# Side-chain substitutions in a minibinder against an abasic site processing protein

The site on this Bifidobacterium abasic site processing protein mixes basic side chains, aromatic rings and exposed backbone across loops and strands. A helical binder must cover the nonpolar surfaces while compensating polar groups for the water they lose.

Target sequence: MCGRFAASLDYPSLAARFGTAMEGGLPSPSWNISPSQRIAVIAQDEQGGRHLTAATWGLVPTASPTRNLGYPTHNARIESALSKQTFAAAARARRVIIPATGYYEWSKDHQPYYFRKNSQEALLIAGLCSWWREDEDSPWELTATILTTEAVGRAAEVHHRMPVLIPDDLAEEWMDPSSDAEEVFARVAEEGPTLSRRLLSHPVRPLTGRDDAGLTDAISI

Starting 64-residue minibinder: RISIEDLEEMDDEELIDLAYNLLFALGDPEEASEVIYDFYKNGKNREAKIAFIAERLEEYRRSQ

Structure prediction before any mutation:
Amino acid sequence: MCGRFAASLDYPSLAARFGTAMEGGLPSPSWNISPSQRIAVIAQDEQGGRHLTAATWGLVPTASPTRNLGYPTHNARIESALSKQTFAAAARARRVIIPATGYYEWSKDHQPYYFRKNSQEALLIAGLCSWWREDEDSPWELTATILTTEAVGRAAEVHHRMPVLIPDDLAEEWMDPSSDAEEVFARVAEEGPTLSRRLLSHPVRPLTGRDDAGLTDAISI
Amino acid sequence: RISIEDLEEMDDEELIDLAYNLLFALGDPEEASEVIYDFYKNGKNREAKIAFIAERLEEYRRSQ
């Protein structure tokens, strides 16, 4: 399941591609992004404005009385997110795109693999977001989760789950709060695997104790 | 918020995914992958899997 990814993103190019306002506090490049860290998200508001902004990786529902839910929320299964209490409100109205350079997954032999496009374009990972604050005097914090699905292609050789990828021609419909949530979930679930089958993959060195571009270099095993 | 009763209602795929999420949130991804491999072994019964996850949930709660 997607628990680590890399994002060394060209923010001006992403902002131009999606017609977004760039917001302050966008994350610095990282090749070892973990749950609880800040991640870039592309979102559309109810007025149709689009934003490239930062979120904490680990969704906290707006109504939660505490940040600590007692379980991790950095992933949500696409098969059940519309019905699970933690994710359902976000799944219906706050769908986002999480841009990435690539993502990692570990095999049963404990070998990490890096997955990426055959181009320099960012992966568009399906996500959900929610605004949360501790109390009326606290600032609002954007929080996000990555959607996962059953793995296909090379990803299935490594692990049984993979992140949900969004086709370019569905990106606007996915983010639009007025879209029918069940319909866009079904279309992304059906069409995303075609993109996933085209990903390149290679084994990499262990990620522990590092955060540099060399983490994505192929190794011989 | 996830009780033993909740875990007992999950299917094996849900339990495996929760275990993955817990271990990757708690620490070292290589260490997490070793533990997950043991979790996949046929020698662990459902009761042992649930006890393992309950322990990791408690550890997660303390780390927050």

All structures and binding outcomes here are computed, not measured. Each variant is built on and compared with the template, the best design so far. Residues belong to the binder unless assigned to the target.

## 1. Tyr40Glu/Leu57His

Relative to the starting template, Tyr40Glu/Leu57His greatly weakens the predicted association. In helix 3, position 40 loses a marginal contact with target His160. In helix 4, His57 lies against target Tyr71 as leucine does and adds a hydrogen bond to the target Gly70 backbone. Placing polar groups at hydrophobic positions may cost more than this bond returns. The template stands.

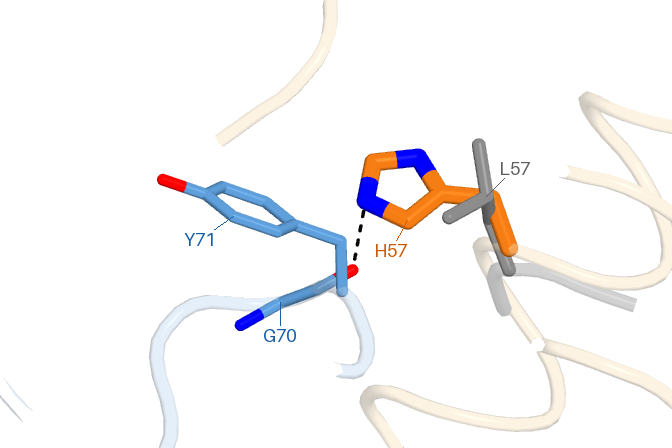
Leu57His beside target Gly70 and Tyr71, with the old side chain gray, the new one orange and target residues blue. In every panel, a dashed line is a polar contact in that particular model; the discussion ignores those that don't recur across predictions.

## 2. Tyr20Met/Ser33Thr

The Tyr20Met/Ser33Thr change hurts predicted binding and is dropped. Met20, in helix 2, still contacts target Met1 and His159, and Thr33, in helix 3, still meets target Trp106. These preserved contacts leave the decline unexplained.

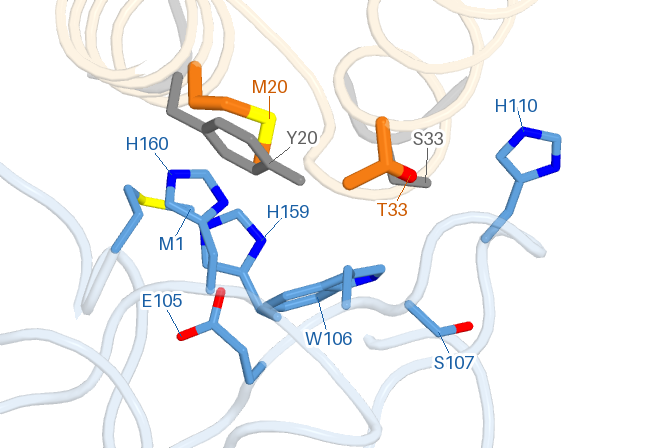
Tyr20Met/Ser33Thr near target Met1, Trp106 and His159.

## 3. Asn21Gln/Glu34Ala

The computed effect of Asn21Gln/Glu34Ala is to strengthen binding. In helix 2, Gln21 retains contact with target Pro72 and His74 and now reaches target Asn75, hydrogen bonding to its backbone. The extra methylene plausibly brings the amide within range. Ala34, in helix 3, stays against target His110 but loses a backbone hydrogen bond to it. Both substitutions enter the template, their separate effects unknown.

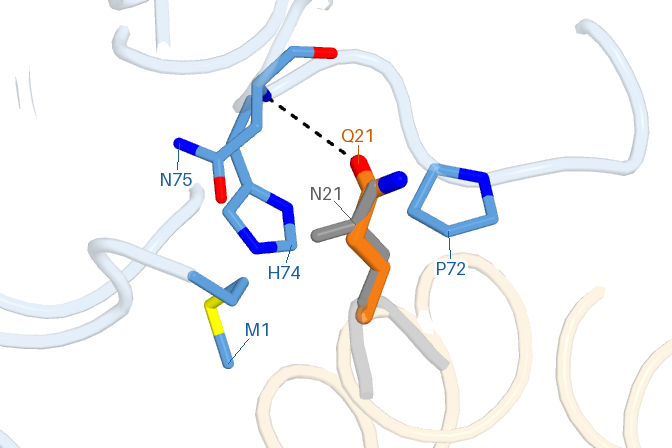
Asn21Gln near target Pro72, His74 and Asn75.

## 4. Asp17Thr/Phe24Val/Tyr37Phe

For the Asp17Thr/Phe24Val/Tyr37Phe variant, predicted affinity declines. In helix 2, Thr17 replaces a salt bridge to target Arg77 with a hydrogen bond, and Val24 trades target Met1, Arg4 and Trp106 for target Gly3, Pro35 and His74. Phe37, in helix 3, keeps target Lys108 but loses target His110. The lost charge pair or aromatic packing may be responsible, and the template is unchanged.

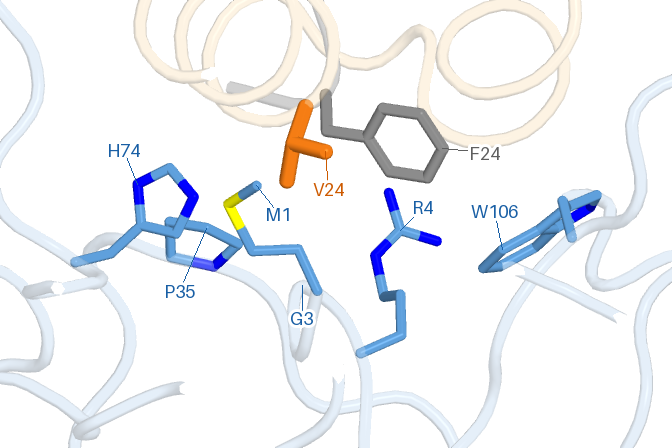
Phe24Val among target Met1, Gly3, Arg4, Pro35, His74 and Trp106.

## 5. Pro29Ile/Tyr60Met

For Pro29Ile/Tyr60Met, the computed verdict is strongly unfavorable, and neither is kept. Ile29, in helix 3, preserves contact with target Arg4 and Trp106. Met60, in helix 4, still covers target Gly70 through Pro72 and adds a backbone hydrogen bond to target Asn68. However, the backbones of Phe24 and Gly27 lose their bonds to target Arg4, suggesting a shift in the turn before helix 3.

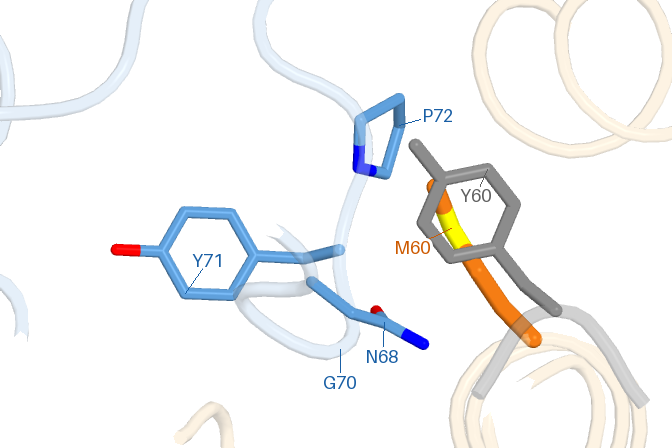
Tyr60Met beside target Asn68, Gly70, Tyr71 and Pro72.

## 6. Phe24Gln/Pro29Asn/Arg61Asp

Following Phe24Gln/Pro29Asn/Arg61Asp, the target is expected to be bound better than by the template. Gln24 gives up target Met1, Arg4 and Trp106 to rest on target Gly3 and hydrogen bond to target His74. Asn29 stays on target Trp106 while adding hydrogen bonds to the target's Arg4 and Gly3 backbone. In helix 4, Asp61 bonds to target Asn68 through its side chain, where arginine uses its backbone. Satisfying these polar groups may outweigh the lost packing. All three are carried forward.

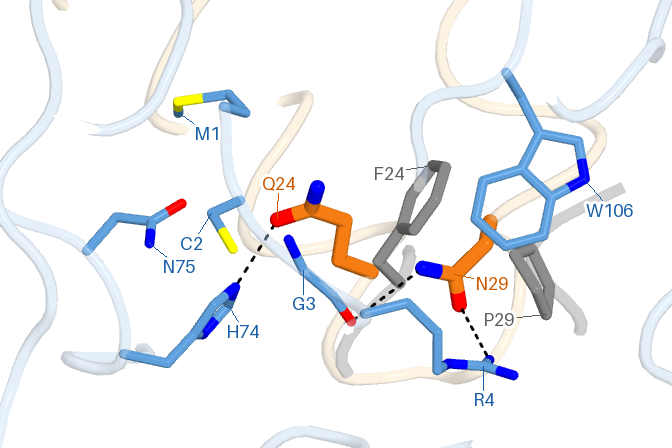
Phe24Gln/Pro29Asn near target Gly3, Arg4, His74 and Trp106.

## 7. Arg1Lys/Leu57Ile

Relative to the template, Arg1Lys/Leu57Ile weakens the modelled association. The N-terminal Arg1 hydrogen bonds to the backbone of target Asn68 and Leu69, whereas lysine finds no lasting partner. Ile57 loses target Tyr71 and only grazes target Gly70. Side-chain shape may therefore matter along this loop, beyond charge or hydrophobicity. Neither substitution is retained.

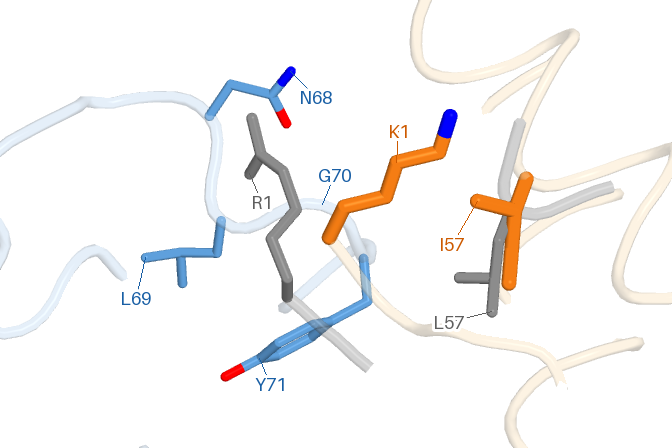
Arg1Lys/Leu57Ile along target Asn68 through Tyr71.

## 8. Glu14Asp/Tyr20Gln

The Glu14Asp/Tyr20Gln change helps predicted binding. In helix 2, Glu14 pairs only with target Lys84, while the shorter Asp14 also pairs with target Arg77, although Asp17 loses its own bridge to that arginine. Gln20 sheds tyrosine's contacts with target Met1 and Glu105 but gains a hydrogen bond to target His159. Better placement of polar groups is a plausible explanation, and the pair joins the template.

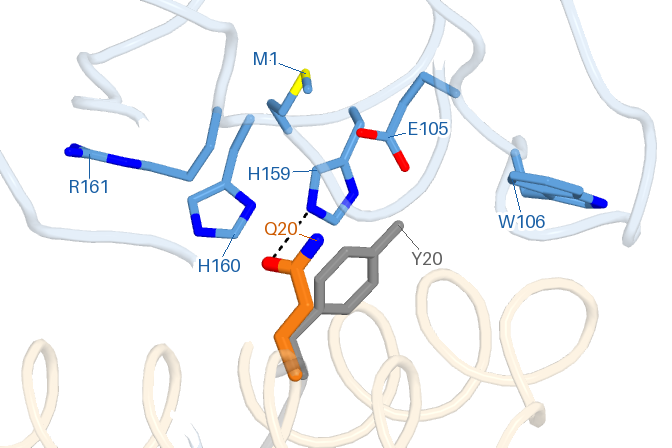
Tyr20Gln near target Met1, Glu105 and His159.

## 9. Asp14Glu/Leu22Ala

The computed effect of Asp14Glu/Leu22Ala is to weaken binding, so the template stands. Restoring glutamate returns the target Arg77 salt bridge from position 14 to Asp17. This fits a preference for aspartate at 14, but Ala22, also in helix 2, simultaneously loses most of leucine's contact with target Pro72.

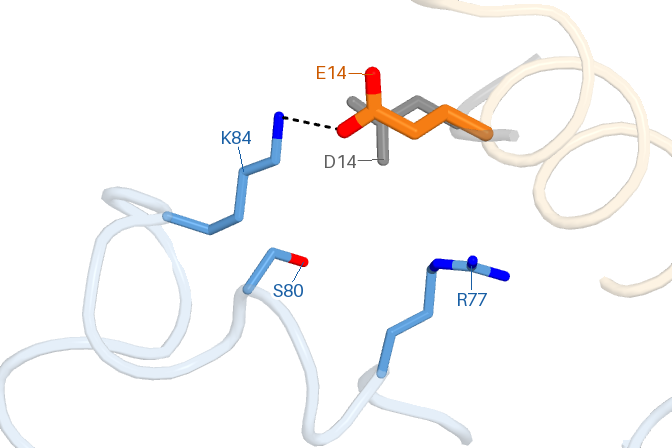
Asp14Glu near target Arg77, Ser80 and Lys84.

## 10. Glu13Asp/Tyr40Lys

For the Glu13Asp/Tyr40Lys variant, predicted affinity holds about steady. In helix 2, Asp13 turns a glancing contact with target Arg77 into a salt bridge. Lys40 stays against target His160 without the hydrogen bond that tyrosine now makes. The effects may cancel or both be small, and neither substitution is adopted.

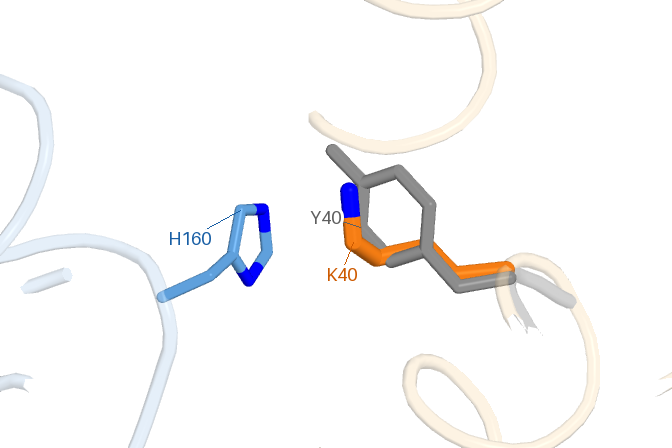
Tyr40Lys beside target His160.

## 11. Glu13Asp/Ile36Ser/Tyr37Phe

For Glu13Asp/Ile36Ser/Tyr37Phe, the computed verdict is roughly neutral, leaving the template in place. Asp13 again pairs with target Arg77. In helix 3, Ser36 exchanges packing against target His159 for a hydrogen bond to target His160. Phe37 keeps its contact with target Lys108, suggesting that the ring suffices.

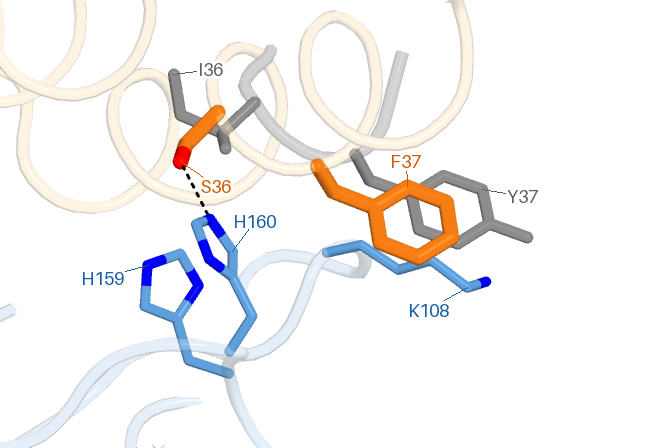
Ile36Ser/Tyr37Phe near target Lys108, His159 and His160.

## 12. Ile36Ser/Tyr40Lys

Following Ile36Ser/Tyr40Lys, the target is expected to be bound about as well as by the template, which is retained. Ser36 gains a hydrogen bond to target His160 as position 40 loses one, possibly an even exchange.

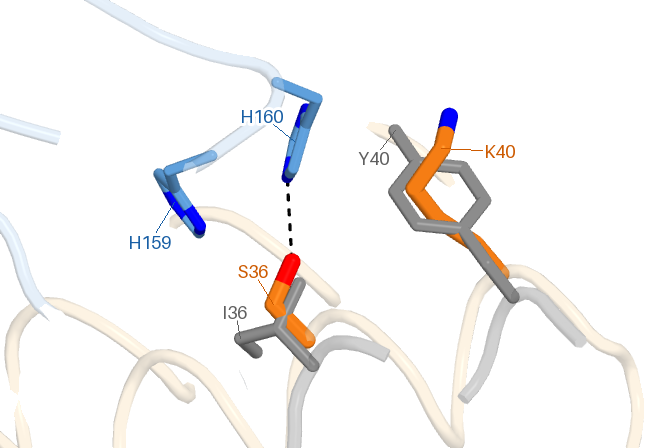
Ile36Ser/Tyr40Lys beside target His159 and His160.

## 13. Ser3Thr/Tyr37Phe/Tyr40Lys

Relative to the template, Ser3Thr/Tyr37Phe/Tyr40Lys leaves the predicted association essentially unaltered and is not adopted. Loop position 3 has no stable target partner with either residue. Phe37 and Lys40 still meet target Lys108 and His160, respectively, so both tyrosine hydroxyls appear dispensable.

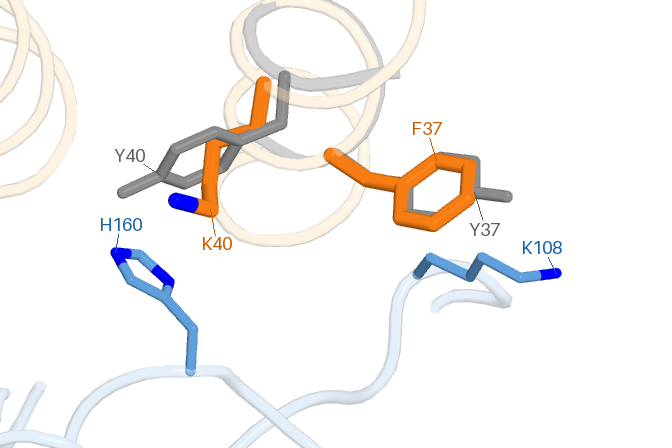
Tyr37Phe/Tyr40Lys near target Lys108 and His160.

## 14. Ala25Asp/Glu31Lys

The Ala25Asp/Glu31Lys change hurts modelled binding and is discarded. In helix 2, Ala25 only brushes target Pro72 and His74, whereas aspartate presses against the former and hydrogen bonds to the latter. Position 31, in helix 3, remains at the fringe of target His110. Partly burying a carboxylate may be costly, and Asn29 also loses its bond to the target Gly3 backbone.

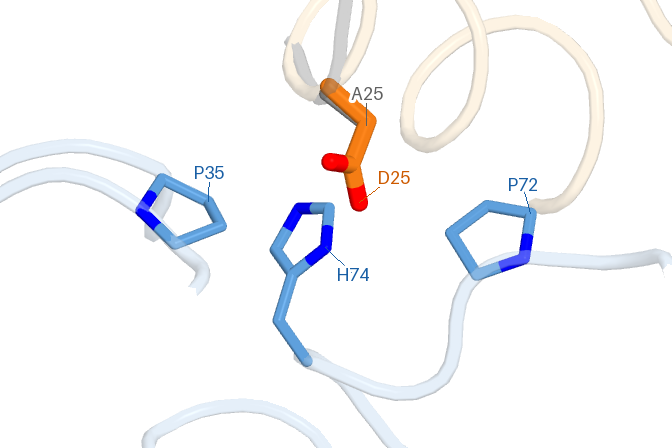
Ala25Asp near target Pro35, Pro72 and His74.

## 15. Gln21Tyr/Glu30Arg/Asp61Ser

The computed effect of Gln21Tyr/Glu30Arg/Asp61Ser is to weaken binding greatly, and the template stands. The variant cannot be placed reliably on the target, so its contacts are unknown. Tyrosine may fit poorly where Gln21 bonds to the backbone of target His74 and Asn75. Reversing the charge of helix 3's Glu30 beside target Trp106, or disturbing Asp61's bond to target Asn68, could also contribute.

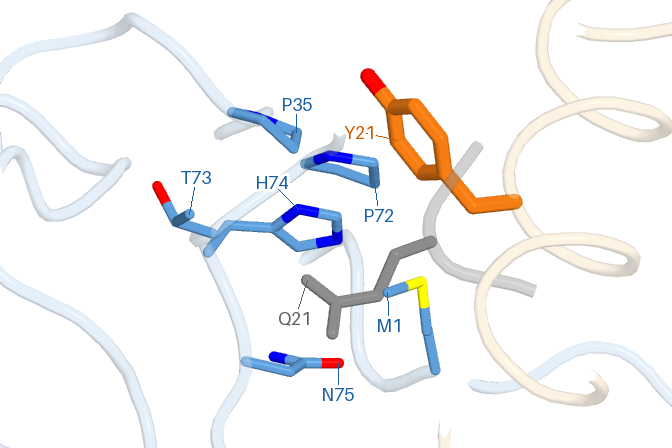
Gln21Tyr with target Pro72 through Asn75.

## 16. Glu30Trp/Asp61Leu

For the Glu30Trp/Asp61Leu variant, predicted affinity declines. Trp30 stays on target Trp106 and adds packing against target His110. Leu61 exchanges the hydrogen bond to target Asn68 for contact with target Gly70, and Arg1 loses part of its hold on that loop. The added nonpolar surface apparently fails to compensate, and neither substitution is kept.

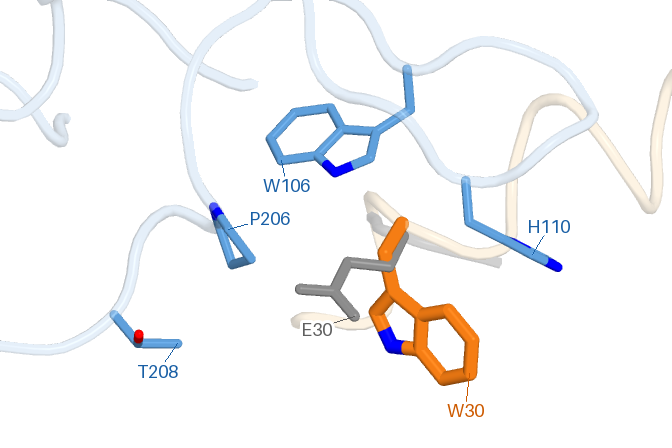
Glu30Trp near target Trp106, His110, Pro206 and Thr208.

## The final design and the target's preferences

The best design is variant 8, which carries Glu14Asp/Tyr20Gln/Asn21Gln/Phe24Gln/Pro29Asn/Glu34Ala/Arg61Asp. It is predicted to bind far better than the starting design, with a confidently modelled interface.

Final sequence: RISIEDLEEMDDEDLIDLAQQLLQALGDNEEASAVIYDFYKNGKNREAKIAFIAERLEEYDRSQ

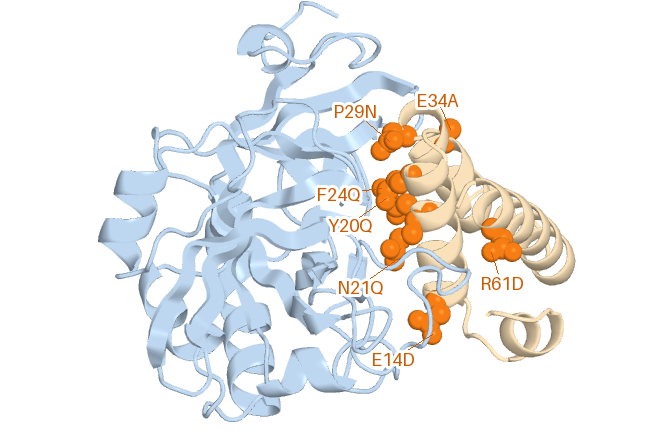
The final complex, with the target pale blue, the binder pale orange and side chains that differ from the start as orange spheres.

Because every variant combines substitutions, preferences at single positions are inferences. The predictions favor amides at the center of the interface: Gln20 for target His159, Gln21 and Gln24 for the loop around target His74, and Asn29 for target Gly3 and Arg4. They also favor short carboxylates, with Asp14 bridging target Arg77 and Lys84, and Asp61 bonding to target Asn68. The target loop from Asn68 to Pro72 appears best served by hydrogen bonds from Arg1 and packing from Leu22, Leu57 and Tyr60.

Positions 3, 13, 36 and 37 tolerate the substitutions tried, and position 40 accepts lysine. The predictions argue against replacing Leu57 or Tyr60, shrinking Leu22, placing a charge at 25 or a ring at 21, and replacing Glu30 and Asp61 together. Overall, they favor polar side chains of the length needed to reach their partners, with the hydrophobic packing against target Tyr71 and Pro72 left intact.